Designing a minibinder against a Clostridium UPF0102 protein

An isoleucine on a target helix sits at the centre of this site, with basic and aromatic side chains around it and loops to either side. The target is the UPF0102 protein SAMN04488528_102349 from Clostridium, and the binder is a helical miniprotein of 65 residues. All structures and binding outcomes here are computed, not measured.

Target sequence: MKQHFNKSIGFYGESLACTILKSNGYKLLERNFSCKFGEIDIIALKDHILCFIEVKTRTSSKYGFPCESINYYKQKKLGRLAQFYVIKKGLTNHFLRFDALEIFLNSIDNNYDFNLIENAIYF

Starting binder: QNPIKNFKEVVVEFGDSIYRERKEEEDVKEEVKRLKKYLDEYRSGKVDIRKVRKALLKVYDKVYQ

In silico complex, binder last:
């Protein structure tokens, strides 16, 4: 039961992230992009900026600080992933940005809140 | 906002980084030499950024198979 509950929350959180981002002016390009430098949950465009977005879904019973868990090593890997994506796709007219989306999900009643942090990481 | 870099800057910085990390690796030595050559030619105005991009992707495919 716990394992199925966690999978359902993860899937729902990802779907909800897409809805939240679209409502906040993002045009989604890719989900769950992976390469040899790492992974990113969502890549999207907003205001001509190419945004690389990490999504964290938490239950409403507890929450931590937004984006605090992204350490220096992961930040460097994300920077290389972003550069690679731009190079691979030939995206010539964009600046890059890292954003974070926290979703606080009440697992009992499907209510949620969110915190969208633009420019969560500099690279 | 604090955008990082434009495309040309991204390609050059990534290319320089790959050269620094891999220039002593025998199995990719020729690909890395070619990348360096095109980076230098781009800086001197002899080739455009697309040539550097192609050379960079070739090194990537070889190094990160």
């Amino acid at each position: 039961m716990k394992q199925h509950f966690n999978k359902s929350i993860g899937f729902y959180g990802e779907s909800l992230a897409c809805t939240i981002l679209k409502s906040n002016g993002y045009k989604l390009l890719e989900r769950n992009f992976s390469c040899k430098f790492g992974e990113i949950d969502i890549i999207a465009l907003k205001d001509h900026i190419l945004c690389f977005i990490e999504v964290k879904t938490r239950t409403s019973s507890k929450y931590g600080f937004p984006c605090e868990s992204i350490n220096y090593y992961k930040q460097k890997k994300l920077g290389r992933l972003a550069q690679f994506y731009v190079i691979k796709k030939g995206l010539t007219n964009h600046f890059l940005r890292f954003d974070a989306l926290e979703i606080f999900l009440n697992s009992i009643d499907n209510n949620y809140d969110f915190n969208l942090i633009e420019n969560a990481i500099y690279f | 906002q604090n955008p990082i870099k434009n495309f040309k800057e991204v390609v050059v910085e990534f290319g320089d980084s790959i050269y620094r990390e891999r220039k002593e690796e025998e199995d990719v030595k020729e690909e890395v030499k070619r990348l360096k050559k095109y980076l230098d030619e781009y800086r001197s105005g002899k080739v455009d950024i697309r040539k550097v991009r192609k050379a960079l992707l070739k090194v990537y495919d070889k190094v990160y198979q």

The binder's first helix lays F7, V10, V11 and F14 against the target, all but F7 touching that isoleucine, I87, while E21 forms a salt bridge with target R80. From the third helix, L56 and L57 also meet I87, and Y60 and Y64 reach target F37, F84 and K36. Each step alters the best design so far, called the reference, and is compared with it. Changes always refer to binder residues.

Judged against the starting reference, E13Q, E21Q and Y60F together leave predicted binding about the same. In the first helix, position 13 still only grazes target Q83, and Q21 gives up the salt bridge to R80. In the third, F60 trades target F37 for I87, while the backbone of binder V63 gains a hydrogen bond to K36. Gains and losses may cancel, and the reference stays.

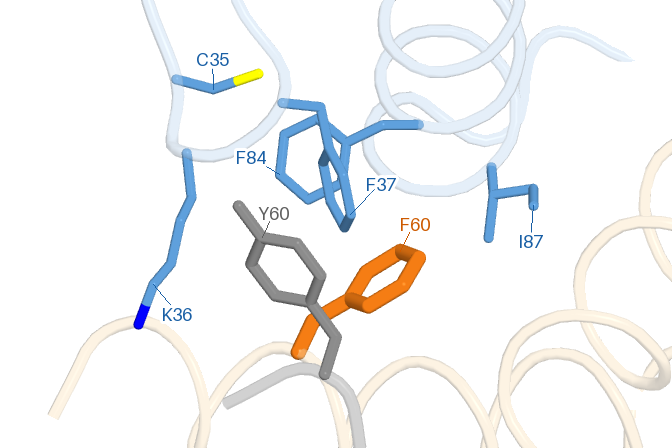
Y60F beside target K36, F37, F84 and I87, with the old side chain gray, the new one orange and target residues blue. Throughout, dashed lines are the polar contacts of just the one model drawn; some don't hold up in repeat predictions, and the text doesn't count them.

After F14H, I18R and E21K, the binder is predicted to hold the target far more loosely than the reference does. No reliable pose emerges. F14 had packed among target F37, R80, Q83 and I87, a setting that probably suits polar histidine less well. The other changes put positive charge near R80 and remove its acidic partner, so any of the three could be responsible.

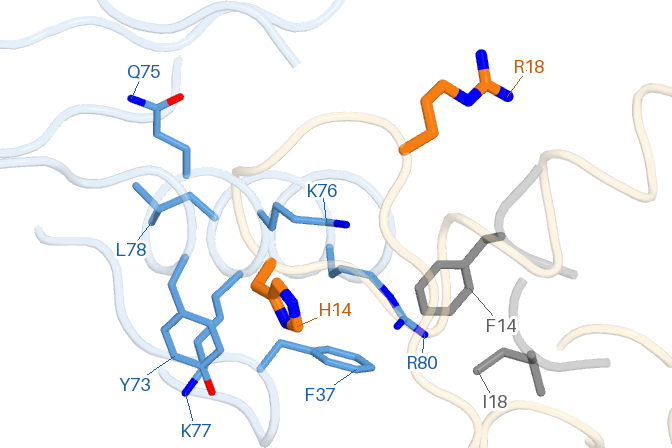
F14H and I18R near target F37, K77 and R80, with the variant laid onto the earlier design's pose.

What V10I does to predicted binding is improve it. This first-helix position packs against target Q83, V86 and I87 both before and after. Isoleucine keeps valine's branched shape and adds a carbon, which plausibly fills the same space more snugly. The variant becomes the reference.

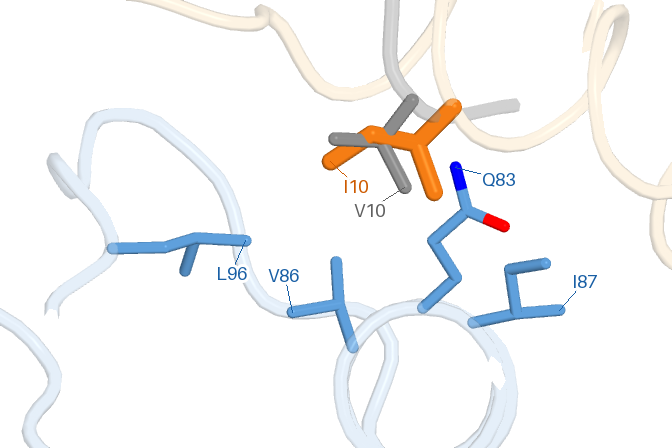
V10I among target Q83, V86, I87 and L96.

Next come N2S, S17R and Y64L, and their computed binding is far weaker than that of the reference, with the binder's placement uncertain. N2 had little contact to lose, but S17 was hydrogen-bonded to target R80, and Y64 lay against K36 and F37. An arginine facing R80 and the loss of the ring at 64 are both plausible causes.

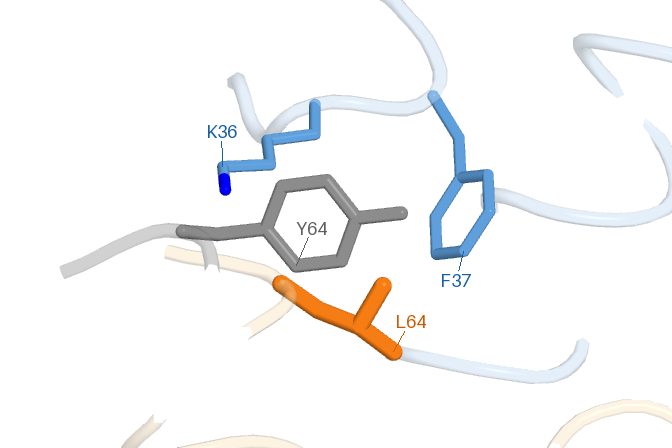
Y64L next to target K36 and F37.

Set against the reference, N6L, E13D and S17Y confer greatly improved binding in the model. All lie in the first helix. L6 packs on target F95, where asparagine had no steady contact. D13 keeps the hydrogen bond to Q83 and adds a salt bridge to R80, while E21 loses its own. Y17 replaces serine's hydrogen bond with a ring against F37 and R80.

The binder's N-terminal end also settles onto the target, with P3 against N93 and H94 and the backbone of I4 bonded to that of T92, although I10 loses V86. Broader nonpolar contact and a well-placed charge could both contribute, and no change can be credited alone. All three enter the reference.

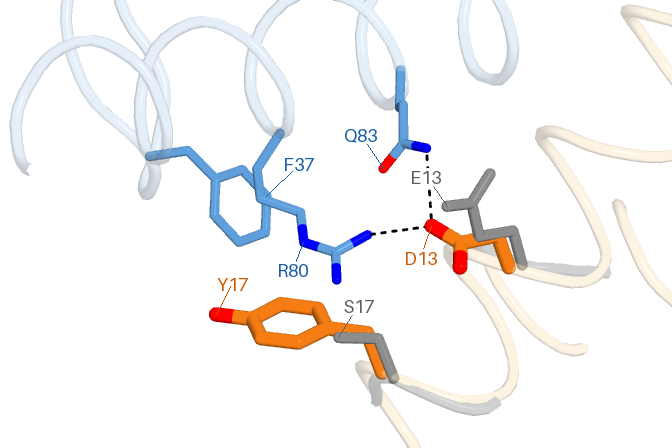
E13D and S17Y with target F37, R80 and Q83.

With Q1M, I10F and R20D, the expected hold on the target is much looser, and the complex cannot be modelled with confidence. Swapping R20 for an acid looks favorable beside target R80, and Q1 only brushed F95. The likelier trouble is a rigid ring crowding the space I10 occupied against Q83 and I87, though this step does not isolate it.

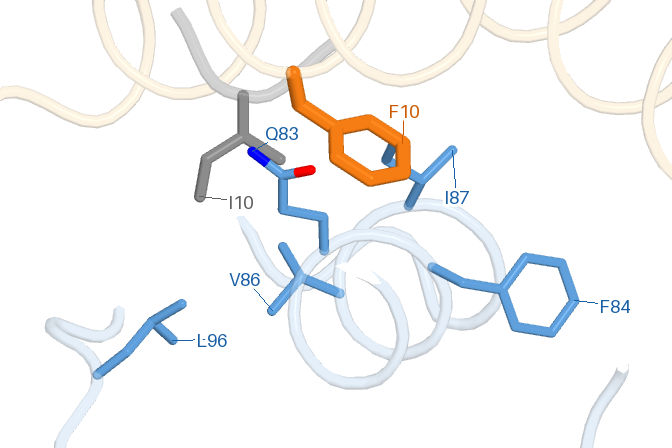
I10F near target Q83, V86 and I87, with the variant laid onto the earlier design's pose.

The effect of Y64W alone is to reduce predicted binding sharply. Both rings pack on target K36 from the end of the third helix, so the contacts do not explain the drop. Tryptophan may simply be too bulky here, and tyrosine stays.

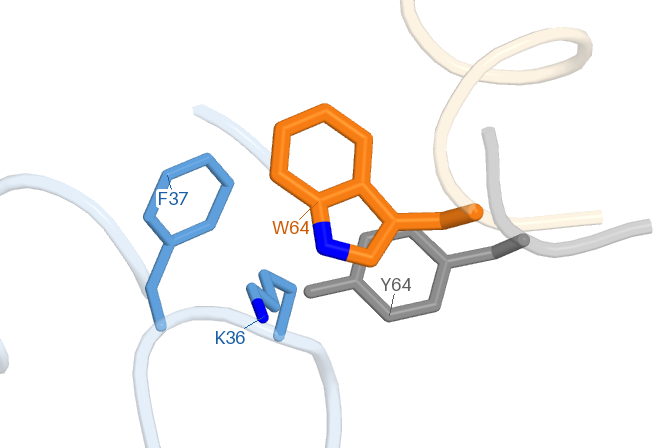
Y64W beside target K36 and F37.

For the variant with I10V, Y17S and Y60F, modelled binding is far weaker than the reference's. V10 keeps the same partners, but S17 loses the packing on target F37 and R80. In the reference, Y60 now hydrogen-bonds to the backbone of K36, and F60, lacking the hydroxyl, leaves K36 and F37 for F84 and I87. The pose shifts and P3 comes off target N93, H94 and F95. The E21 salt bridge returns without rescuing the design.

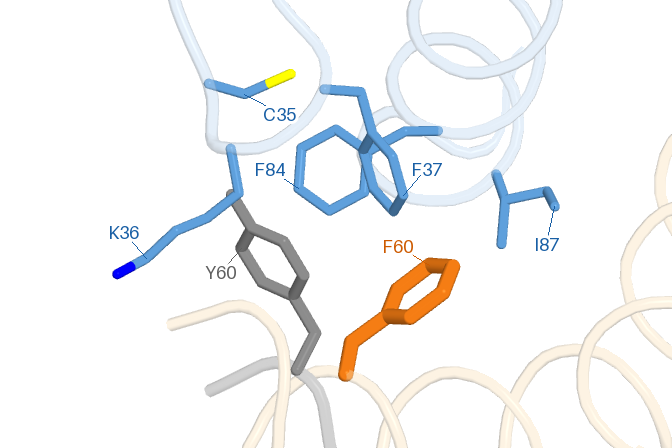
Y60F among target K36, F37, F84 and I87.

Relative to the reference, P3I, F7Y and R53L confer greatly diminished binding in the prediction, which yields no dependable pose. P3 had rested on target N93 to F95, and F7 on V86 and G90 to T92. R53, in the third helix, had hydrogen-bonded to the backbone of I87 and K88, which leucine's side chain cannot do. The blame cannot be divided from this step.

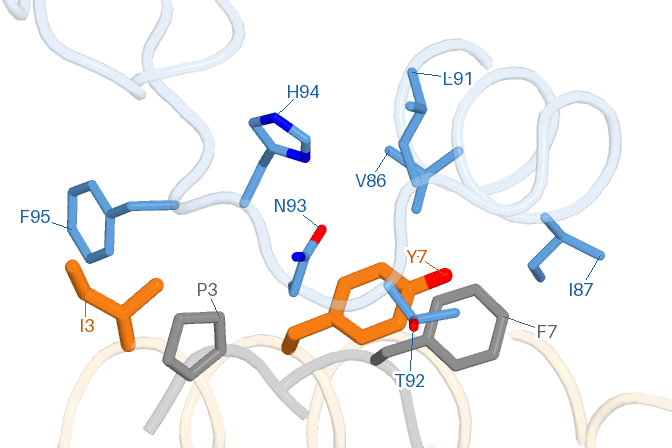
P3I and F7Y along target V86, I87 and L91 to F95.

After L56F, L57M and Y60F, the binder is expected to grip far more loosely, and its position is unresolved. Both leucines had packed on target I87, with L57 also touching K88, and Y60 had bonded to the K36 backbone. Reshaping this face of the third helix while removing the hydroxyl probably spoils a close fit.

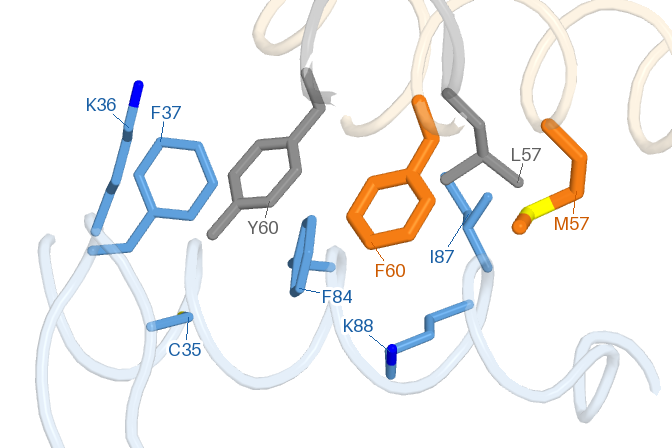
Y60F and L57M near target K36, F37, F84, I87 and K88.

What Y42F does to computed binding is essentially nothing. The position lies in the second helix, and neither ring makes steady contact with the target, so the hydroxyl has no interface role to lose. The reference is unchanged.

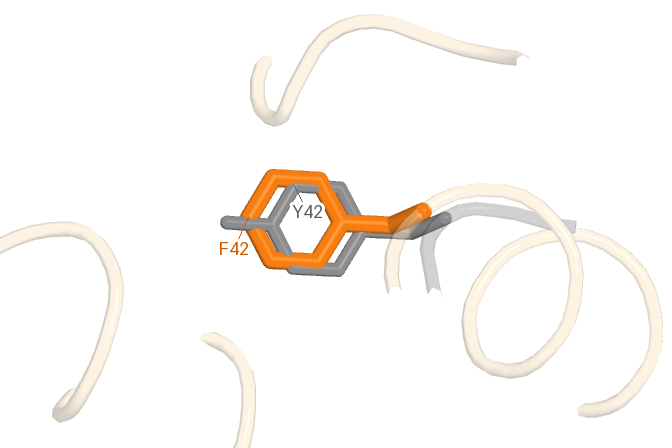
Y42F, with no target residue close enough to be drawn.

The variant carrying N2W, F14W and Y17W is predicted to bind far more weakly than the reference. W2 finds new packing on target G79, L96, F98 and F123, and W14 keeps most of phenylalanine's partners while hydrogen-bonding to Q83. However, W17 loses R80, the pose shifts, and P3 leaves N93 to F95. The larger rings seem to win local contacts at the expense of the overall fit.

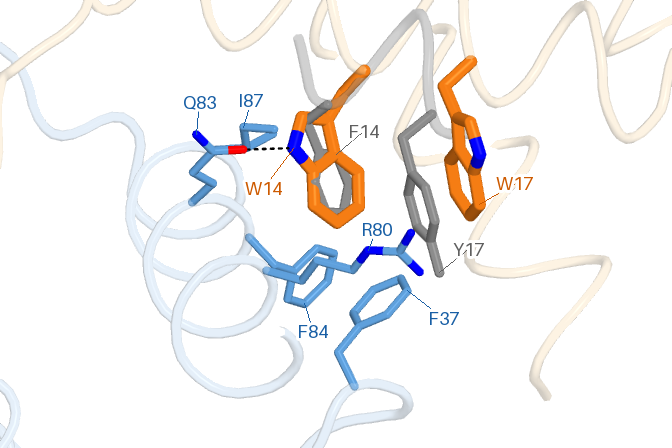
F14W and Y17W with target F37, R80, Q83, F84 and I87.

Judged against the reference, Q1D, I10M and Y17F confer diminished predicted binding. Position 1 still only skims target F95, and F17 retains the packing on F37 and R80. M10 reaches V86 and L96 but leaves I87, which binder F7 now touches. Methionine's flexibility or the missing hydroxyl at 17 could account for the decline.

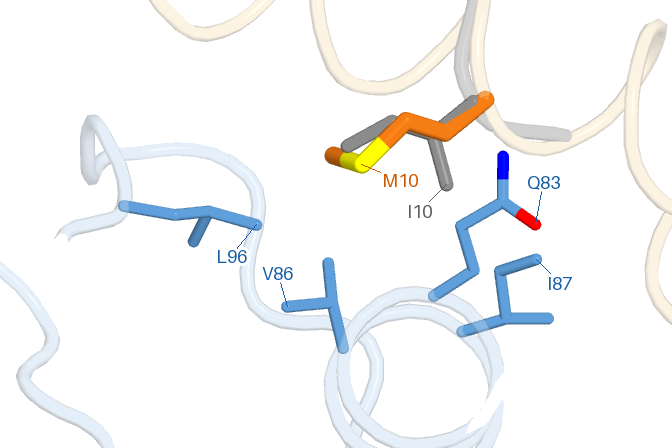
I10M among target Q83, V86, I87 and L96.

Following N2S, P3R and Y17W, the modelled hold is much looser. S2 remains peripheral, and this time W17 packs on both target F37 and R80. R3, though, hardly reaches F95, where proline had lain along N93 to F95. Binder I4 loses its backbone bond to T92, and V11 and L57 lose I87 and K88 respectively. A long, charged side chain appears a poor substitute for the compact proline.

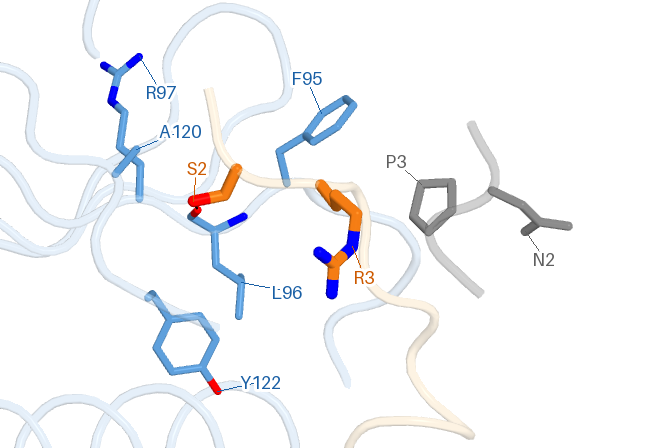
P3R and N2S near target F95, L96 and Y122, with the old binder laid onto the new pose.

The predicted effect of N2P, I4N and Y17Q is a large reduction in binding. N4 keeps the backbone bond to target T92 and adds another from its side chain. But with P2 beside it, P3 moves from N93 to F95 over to T92, and Q17 cannot reproduce the ring's packing on F37 and R80. The new hydrogen bond and a restored E21 salt bridge apparently do not compensate.

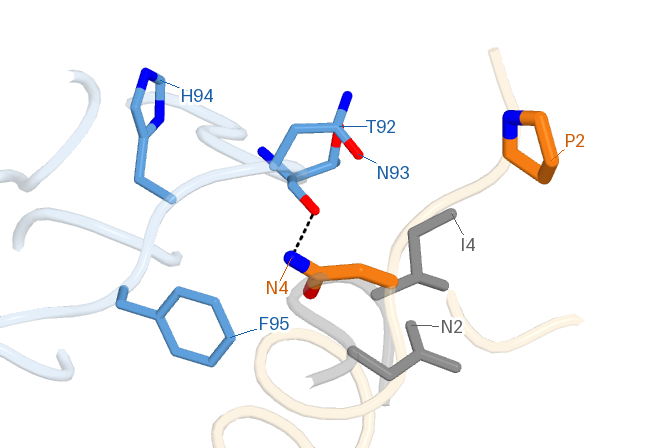
I4N and N2P beside target T92, N93, H94 and F95.

With L6W, D13A and R22L, computed binding is far weaker than that of the reference. W6 loses leucine's packing on target F95 and only brushes H94 and L96. A13 forfeits both the R80 salt bridge and the Q83 hydrogen bond. L22 removes a positive charge near K36, which should be harmless, so suspicion falls on the other two.

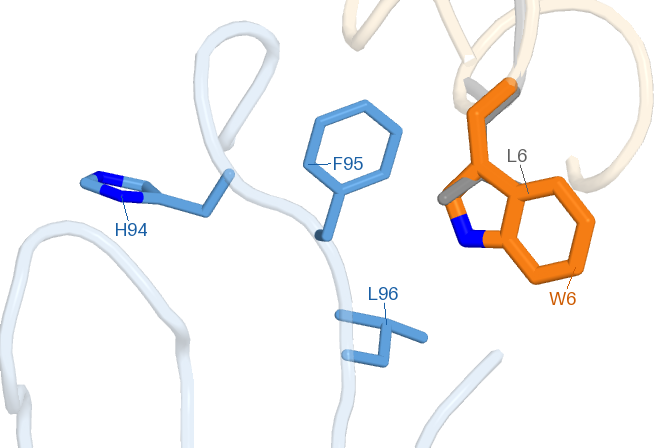
L6W near target H94, F95 and L96.

Compared with the reference, F7T, I10S and F14H confer much poorer predicted binding, and no credible complex forms. These residues made up the nonpolar stripe of the first helix, covering the target from F37 across I87 to L91. Smaller, more polar replacements probably leave too little hydrophobic surface to seat it.

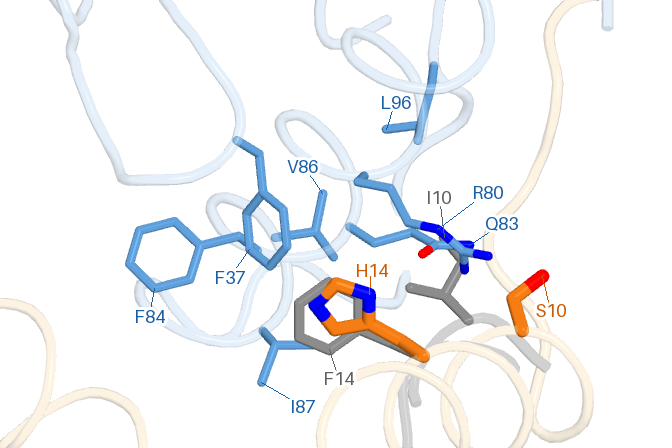
F14H and I10S against target F37, R80, Q83, F84 and I87.

After I4H, F7Y and R22L, the binder is predicted to hold the target more tightly than the reference does. H4 hydrogen-bonds to the backbone of target T92 and adds packing on N93. Y7 keeps V86, L91 and T92 while losing G90, and L22 removes the like charge near K36. Better loop contact and less repulsion may both help. F7Y and R22L each appeared in a losing combination earlier, so a poor group result need not condemn every member. All three are kept.

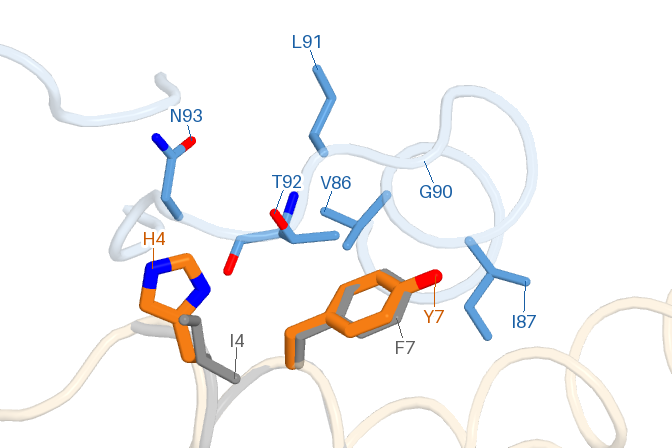
F7Y and I4H beside target V86, G90, L91, T92 and N93.

This last variant is the best design overall, carrying I4H, N6L, F7Y, V10I, E13D, S17Y and R22L. Its interface is confidently modelled, and its predicted binding is far better than the starting binder's.

Final binder: QNPHKLYKEIVVDFGDYIYRELKEEEDVKEEVKRLKKYLDEYRSGKVDIRKVRKALLKVYDKVYQ

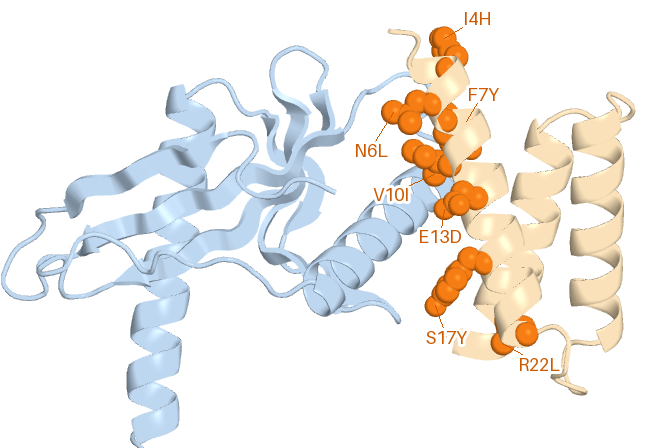
The final complex, with the target pale blue, the binder pale orange and side chains that differ from the start as orange spheres.

The predictions favor a close nonpolar fit around target I87: isoleucine at binder position 10, valine at 11, phenylalanine at 14 and leucines at 56 and 57, with R53 bonding to the adjacent backbone. Around target R80, they favor aspartate at 13 and tyrosine at 17, whose ring also covers F37. Along the target loop from L91 to F95, they favor proline at 3, histidine at 4, leucine at 6 and an aromatic ring at 7. Beside K36, they favor tyrosines at 60 and 64 and an uncharged residue at 22.

The models argue against making the nonpolar stripe polar, adding positive charge near R80, displacing P3 or reaching for bulk, since every tryptophan variant fares far worse. Only V10I, Y64W and Y42F are tested singly, so the other preferences rest on grouped changes and modelled contacts.